The binder covered a surface of a predicted Bacteroidales oxidoreductase containing short-chain dehydrogenase (SDR) and DUF2520 domains. A long, acidic binder loop lay among the target's loops and against one of its helices, while two binder helices covered an adjoining, partly hydrophobic patch. All structures and outcomes here reflect a prediction model's view of the interface, and none was measured in a laboratory.

Target sequence: MKENKIVFIGAGNLATNLAEAFHDRHIKIAQIYSRTEDSAKTLAKAVEADYTTELESVINDADIYIVALKDDALVELMPQIIAGKENALMAHTSGSLPLNVWPDSVKRKGVFYPLQTFSKQRKVDFLNIPTFIESNNSADNQLLKELASCVTNNVSELSSEKRRQIHLAAVFACNFTNHMYALAEKLLQQYGMPFSYMLPLIEETERKAQVLSPKEAQTGPAVRYDEKIINKHLELLSNEPEMQEIYKLISKSIHKL

Starting binder: MTRAERIADLRGQQAFERKWIVKYQEEIVYILEAAAKSDGKEDPDDGGDEEFNEPNPNSPESVRRRVAFSEREIAFLKNALAETTAELAAVL

The two are predicted to dock like this:
């Protein structure tokens, strides 16, 4: 991998974490593009690359372009991104966009999708992040696998359809779980109690998910559908009709599952 | 509960309360240090899944809200620690 010329198009949270992980593993990055000069300059300095704020100034002779843009920006800027790069591997980082968002004029289509919440401020250890790759040909599948394997032990080839399913599963596992924490915080605040009282319980729940199927780890009155306890909780939520509806629906789902 | 078991429980409560006070104090330091290094602006080129892509936590409004959360948690925990400490003193 050390002889491929790599360009990053994007300097946001994902691009920063990935480019720095490559740099730490001695993978050279030739250029960083970002519309925002401070973002491009800061990342380029961190990974010892050149930078530009103009798509027309992106070099055309790189082997691999990692396009780490938001979905709507990728689609909007597509003609400018691909111009003059007919022989390069173009890999986007979206969980939701298909491989074929790349038009047919792009001969070497790719996806490089690490599944994690990223922040520029709080760098993650890339080593265990599941990274899903996809390409329209076996040589570039192998190239993306090799590239991903430089920064993570957890690399899999995954179709666009399956990648979308993993994304949906992650919305339940991450975004909806966080909303349950927010509802718990709201209830505690009503009684002057700190959210930190929940932290050991949350930690234990996460630990159990590492060693038990979540279905097997499920507890609470909804498992056997204990109506007396459920109705008592619903009474405590009498001033929160939306929480009552959430409680009822989740209780039924727990029981049926 | 024996007196010795009650003392052990109260000391465990103090350890929990002190631990999380320190962790939230450290988080405030982290938030403020990170904000000092940032221009506070969103990067419009962020890639990956938008549901998992965090907005810039260093905007002045985000910094205020994140610090306020940690300060509120510290205040609750300090009150709890004072009560636990008084209860332990009464048992000793």
């Amino acid at each position: 991998m050390k002889e491929n010329k790599i360009v990053f198009i994007g300097a946001g949270n994902l691009a920063t974490n990935l480019a720095e992980a490559f740099h730490d593993r001695h993978i050279k990055i030739a250029q960083i593009y970002s519309r925002t000069e401070d973002s491009a300059k800061t990342l380029a300095k961190a990974v010892e690359a050149d930078y530009t704020t103009e798509l027309e100034s992106v070099i055309n002779d790189a082997d691999i372009y990692i396009v780490a843009l938001k979905d709507d920006a990728l689609v909007e800027l597509m003609p400018q991104i691909i111009a003059g790069k007919e022989n390069a591997l173009m890999a986007h980082t979206s969980g939701s966009l298909p491989l074929n968002v790349w038009p047919d004029s792009v001969k070497r289509k790719g996806v490089f999708y690490p599944l994690q919440t990223f922040s520029k401020q709080r760098k993650v250890d890339f080593l265990n992040i599941p990274t899903f790759i996809e390409s329209n040909n076996s040589a570039d599948n192998q190239l993306l696998k090799e590239l991903a394997s430089c920064v993570t032990n957890n690399v899999s080839e995954l179709s666009s359809e399956k990648r979308r399913q993993i994304h949906l599963a992650a919305v339940f596992a991450c975004n909806f779980t966080n909303h349950m924490y927010a509802l718990a915080e709201k209830l505690l605040q009503q009684y002057g109690m700190p959210f930190s009282y929940m932290l050991p319980l949350i930690e234990e729940t996460e630990r159990k998910a590492q060693v038990l199927s979540p279905k097997e780890a499920q507890t609470g009155p909804a498992v056997r559908y204990d109506e007396k306890i459920i109705n008592k909780h619903l009474e405590l939520l009498s001033n929160e009709p939306e929480m009552q509806e959430i409680y009822k629906l989740i209780s039924k789902s727990i029981h049926k599952l | 509960m024996t007196r010795a078991e009650r003392i052990a429980d109260l000391r465990g409560q103090q350890a929990f309360e002190r631990k999380w006070i320190v962790k939230y104090q450290e988080e405030i330091v982290y938030i403020l240090e990170a904000a000092a290094k940032s221009d506070g602006k969103e990067d419009p080129d962020d890639g990956g899944d938008e549901e998992f892509n965090e907005p810039n936590p260093n905007s002045p409004e985000s910094v205020r809200r994140r610090v306020a959360f940690s300060e509120r948690e510290i205040a609750f925990l300090k009150n709890a620690l004072a009560e636990t400490t008084a209860e332990l003193a009464a048992v000793l």

## Candidate 1: p.Glu51Leu

Following p.Glu51Leu, the binder was predicted to bind more strongly. Glu51, in the long loop, had hydrogen-bonded to target His167 and packed against His167 and Val171. Leucine gave up that bond but kept the packing, extended it to target Asn175 and retained the backbone hydrogen bond to Asn175. An uncharged side chain probably suited the surface around Val171 better. This candidate became the working design.

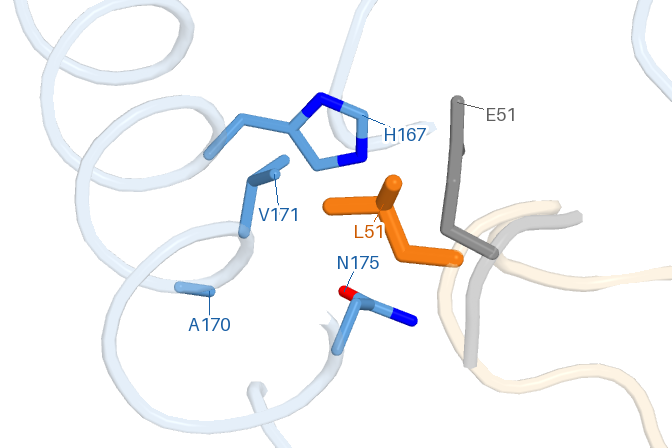
Binder edit p.Glu51Leu beside target His167, Ala170, Val171 and Asn175, with the old side chain gray, the new one orange and target residues blue. In every panel, a dashed line is a polar contact in that particular model; the text goes by what most predictions agree on, which may be fewer bonds.

## Candidate 2: p.Gly48Trp

Against the working design, p.Gly48Trp lowered predicted affinity. The loop glycine had only grazed target Leu14, Thr93 and nearby residues. Tryptophan packed on Leu14, but binder Phe16 and Phe76 lost packing elsewhere. The bulky ring may have shifted how the binder sat, and glycine was kept.

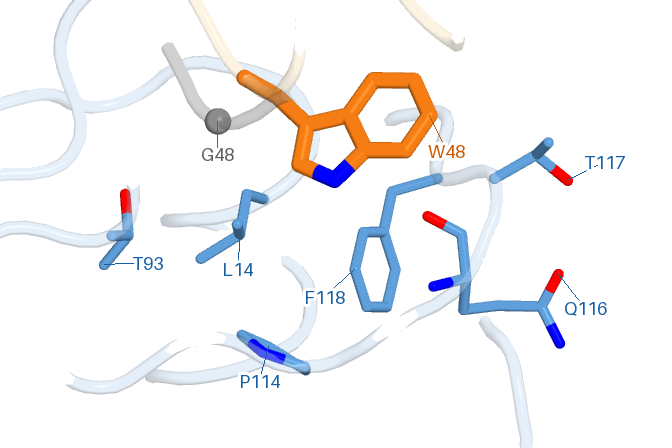
Edit p.Gly48Trp near target Leu14, Thr93 and Phe118.

## Candidate 3: p.Glu73Asp

In the model, p.Glu73Asp appeared to leave the binder worse at binding. From the second helix, Glu73 had packed on target Pro194 and Phe195 and hydrogen-bonded to the Phe195 and Ser196 backbone and the Ser196 side chain. Aspartate kept only the Pro194 packing and the Phe195 backbone bond, suggesting that it was too short. The edit was dropped.

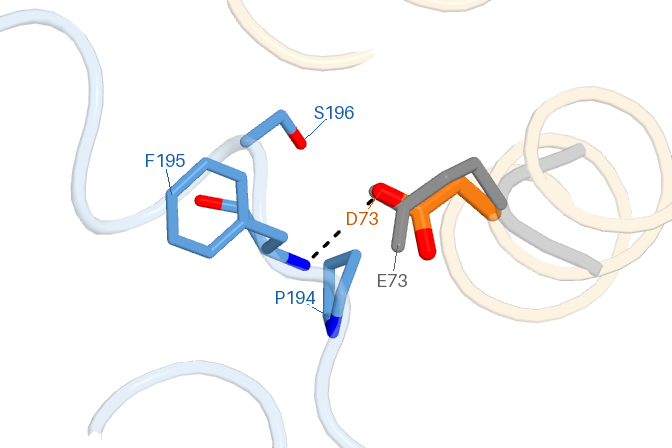
Edit p.Glu73Asp with target Pro194, Phe195 and Ser196.

## Candidate 4: p.Phe76Met

The computed binding call for p.Phe76Met was a gain. Both side chains packed from the second helix onto target Gly192, Met193 and Pro194, and binder Asn53 gained a hydrogen bond to target Asn13. Flexible methionine may have fitted this loop better than a rigid ring, although the local contacts did not explain the gain. The edit was carried forward.

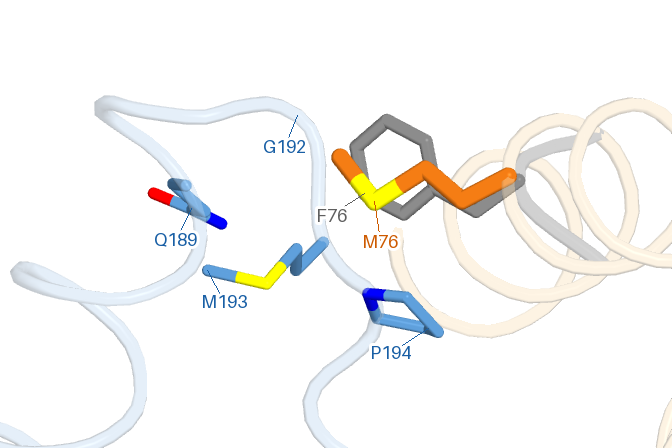
Edit p.Phe76Met with target Gly192, Met193 and Pro194.

## Candidate 5: p.Leu51Lys

After p.Leu51Lys, modelled binding was weaker. Lysine kept leucine's contacts, added packing on target Ala170 and Asn175, and hydrogen-bonded to His167, while contacts earlier in the binder loop rearranged. Both glutamate and lysine had thus bonded to His167 yet fared worse than leucine, suggesting a cost to burying either charge here. Leucine stayed.

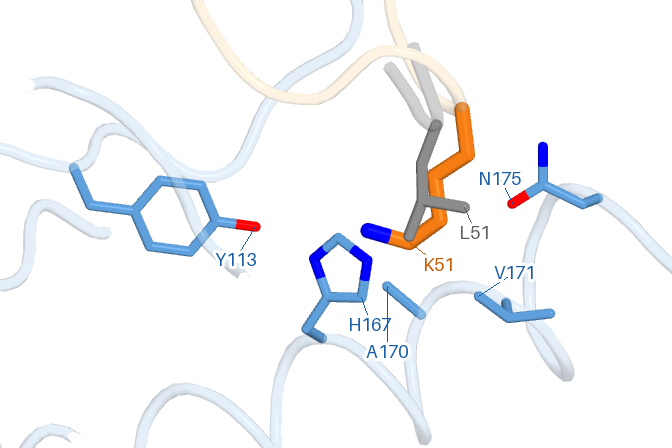
Edit p.Leu51Lys with target His167, Ala170, Val171 and Asn175.

## Candidate 6: p.Asn56Gln

Relative to the working design, p.Asn56Gln reduced predicted affinity. Neither amide made steady contact with the target from this loop position. Neighboring binder Pro57 lost its packing on target Gln121, so the effect may have been indirect, through loop shape. Asparagine was retained.

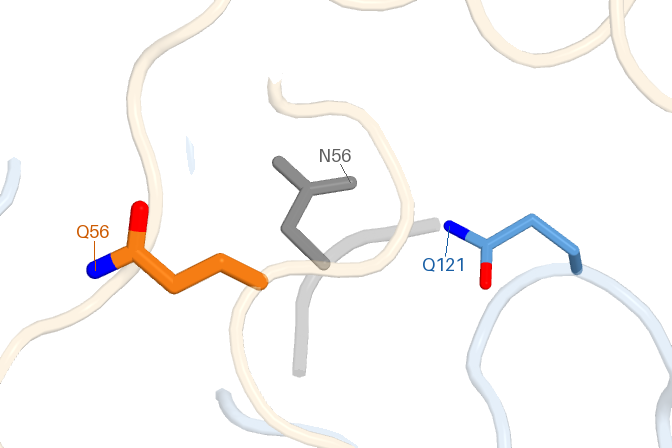
Edit p.Asn56Gln near target Gln121.

## Candidate 7: p.Asp45Ala

In the model, p.Asp45Ala left the binder about as good at binding as before. Alanine lost the loop aspartate's salt bridge to target Arg35 and its packing on Ala73, but preserved the backbone-to-backbone hydrogen bond with Lys70. The side chain therefore seemed to add little. The working design was unchanged.

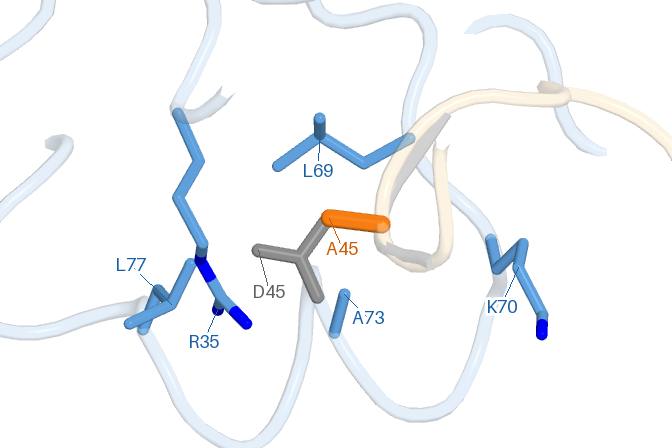
Edit p.Asp45Ala with target Arg35, Lys70 and Ala73.

## Candidate 8: p.Phe52His

The predicted result for p.Phe52His was a loss of affinity. Phe52, in the loop, had packed among target Leu115, Gln116, Thr117, Ala170 and Cys174. Histidine instead lay against target Leu14, Tyr113 and Phe118, with hydrogen bonds to the Pro114 and Phe118 backbone. These new bonds apparently did not compensate for vacating a largely nonpolar pocket. Phenylalanine was kept.

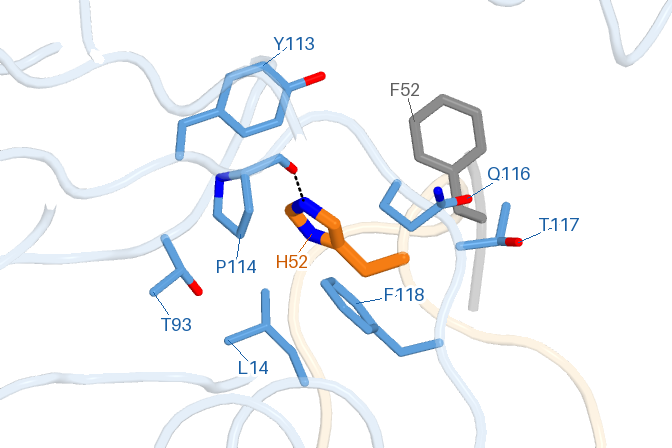
Edit p.Phe52His with target Leu14, Tyr113, Pro114, Thr117 and Phe118.

## Candidate 9: p.Arg72Tyr

With p.Arg72Tyr, the binder was expected to bind more strongly. Arg72, on the second helix, had only brushed target Gln189. Tyrosine packed on Gln189 and hydrogen-bonded to the backbone of target Met193, although binder Met76 lost its packing on Met193. A flat ring tipped with a hydroxyl plausibly suited both the surface and the exposed backbone. The edit joined the working design.

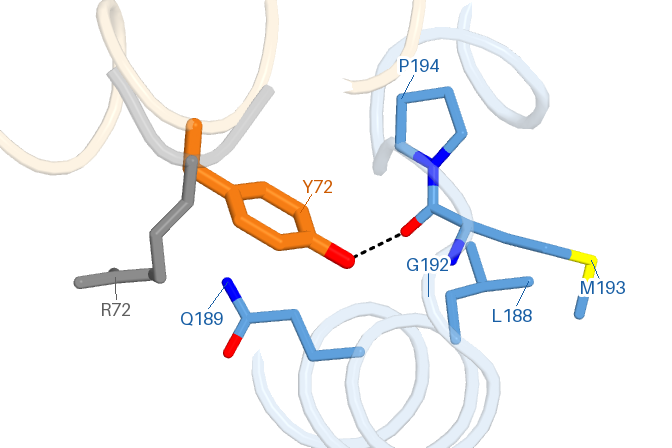
Edit p.Arg72Tyr with target Leu188, Gln189 and Met193.

## Candidate 10: p.Glu73Arg

Compared with the working design, p.Glu73Arg sharply lowered predicted affinity. The model could not place the binder with confidence, so no new contacts could be interpreted. Glutamate had probably accepted hydrogen bonds from the backbone amides of target Phe195 and Ser196, a role that the larger, positively charged arginine could not fill. The edit was discarded.

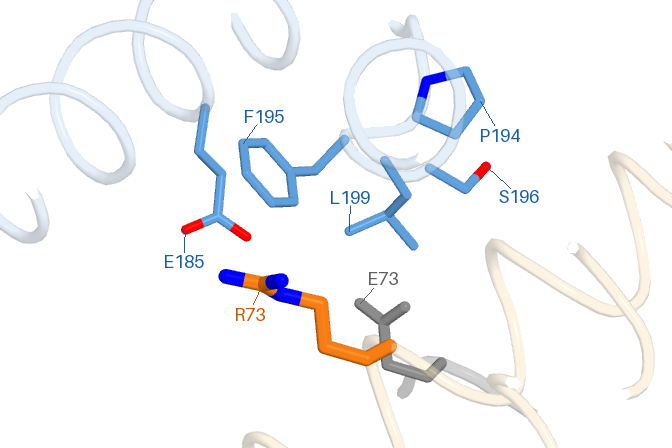
Edit p.Glu73Arg with target Pro194, Phe195 and Ser196.

## Candidate 11: p.Asp45Leu

As modelled, p.Asp45Leu made the binder no better or worse at binding. Leucine replaced the salt bridge to target Arg35 with packing, still touched Ala73 and kept the backbone bond with Lys70. As with alanine, the main chain seemed to matter more than the side chain. Aspartate remained.

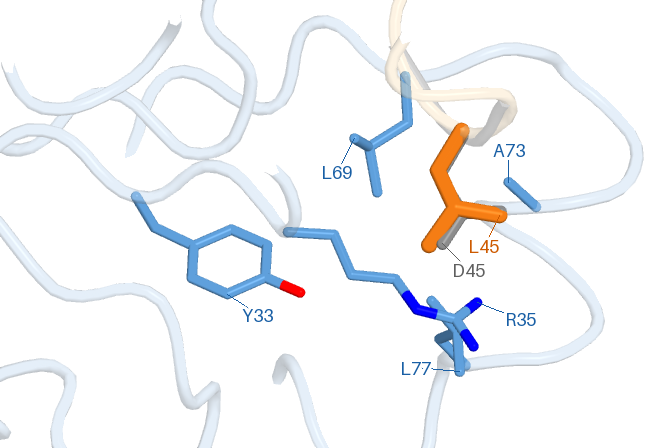
Edit p.Asp45Leu with target Arg35, Leu69 and Ala73.

## Candidate 12: p.Phe16Tyr

The computed binding call for p.Phe16Tyr was a loss. Phe16, on the first helix, had packed on target Tyr197 and Pro200. Tyrosine traded this packing for a hydrogen bond to the target's Ser196 backbone, suggesting that the hydroxyl drew the ring off a more useful hydrophobic contact. The edit was not adopted.

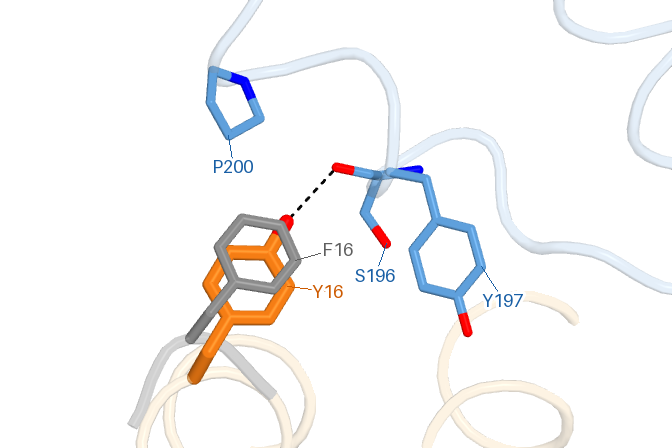
Edit p.Phe16Tyr with target Ser196, Tyr197 and Pro200.

## Candidate 13: p.Glu27Lys

Following p.Glu27Lys, predicted binding weakened. Glu27, on the first helix, had formed a salt bridge with target Arg122. Lysine found no steady partner, and binder Tyr30 also lost its packing on Arg122. The charge reversal likely turned attraction into repulsion, and glutamate stayed.

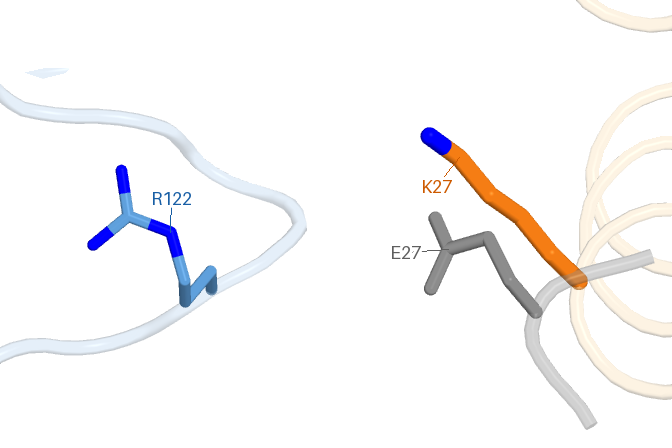
Edit p.Glu27Lys near target Arg122.

## Candidate 14: p.Glu73Asp

Retested in a working design that now carried Met76 and Tyr72, p.Glu73Asp greatly lowered predicted affinity. This time aspartate kept the packing on target Pro194 and Phe195 and the Phe195 and Ser196 backbone bonds, but again missed the Ser196 side chain. Shorter reach remained a plausible cause, although the contacts did not account for so large a loss. Glutamate was retained.

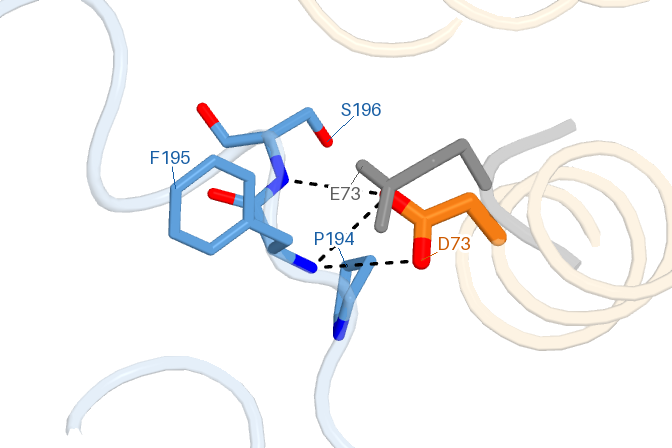
Edit p.Glu73Asp beside target Pro194, Phe195 and Ser196.

## Candidate 15: p.Pro44Trp

In the model, p.Pro44Trp left binding about the same. The loop proline had packed on target Arg35 and made a backbone hydrogen bond to Lys70, whereas tryptophan held no steady contact. Proline's contacts thus appeared dispensable, and the added bulk brought no benefit. The edit was not carried forward.

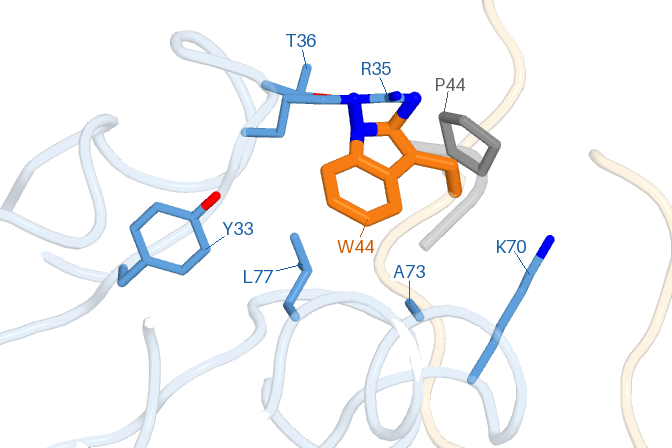
Edit p.Pro44Trp near target Arg35, Lys70 and Ala73.

## Final design and target preferences

The best design was candidate 9, combining p.Glu51Leu, p.Phe76Met and p.Arg72Tyr. It was predicted to bind far better than the starting binder, with a confidently modelled interface.

Final binder: MTRAERIADLRGQQAFERKWIVKYQEEIVYILEAAAKSDGKEDPDDGGDELFNEPNPNSPESVRRRVAFSEYEIAMLKNALAETTAELAAVL

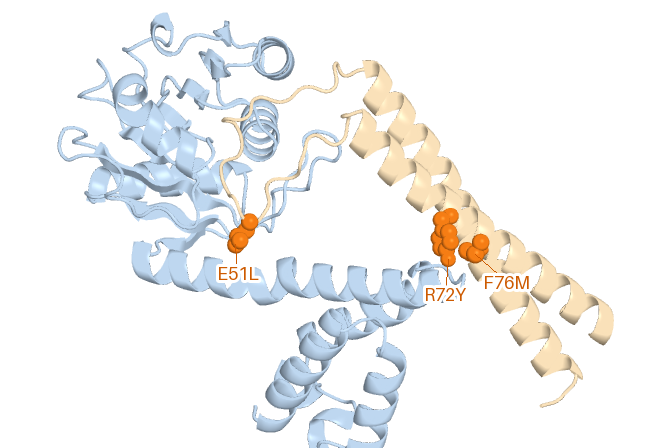
The final complex, with the target pale blue, the binder pale orange and side chains that differ from the start as orange spheres.

In the binder loop, the predictions favored hydrophobic Leu51 against target His167 and Val171, and Phe52 in the pocket by target Ala170 and Cys174. They also favored keeping Gly48 and Asn56, while positions 44 and 45 tolerated the substitutions tried.

On the binder's second helix, they favored full-length Glu73 at target Phe195 and Ser196, flanked by Tyr72 on target Gln189 and flexible Met76 on target Pro194. On the first helix, they favored nonpolar Phe16 against target Tyr197 and Pro200, and acidic Glu27 opposite target Arg122.

Above all, the predictions argued against shortening binder Glu73 or reversing its charge. They also disfavored a positive charge at 27, bulk at 48, and charged or more polar replacements at 16, 51 and 52, even where these made new hydrogen bonds.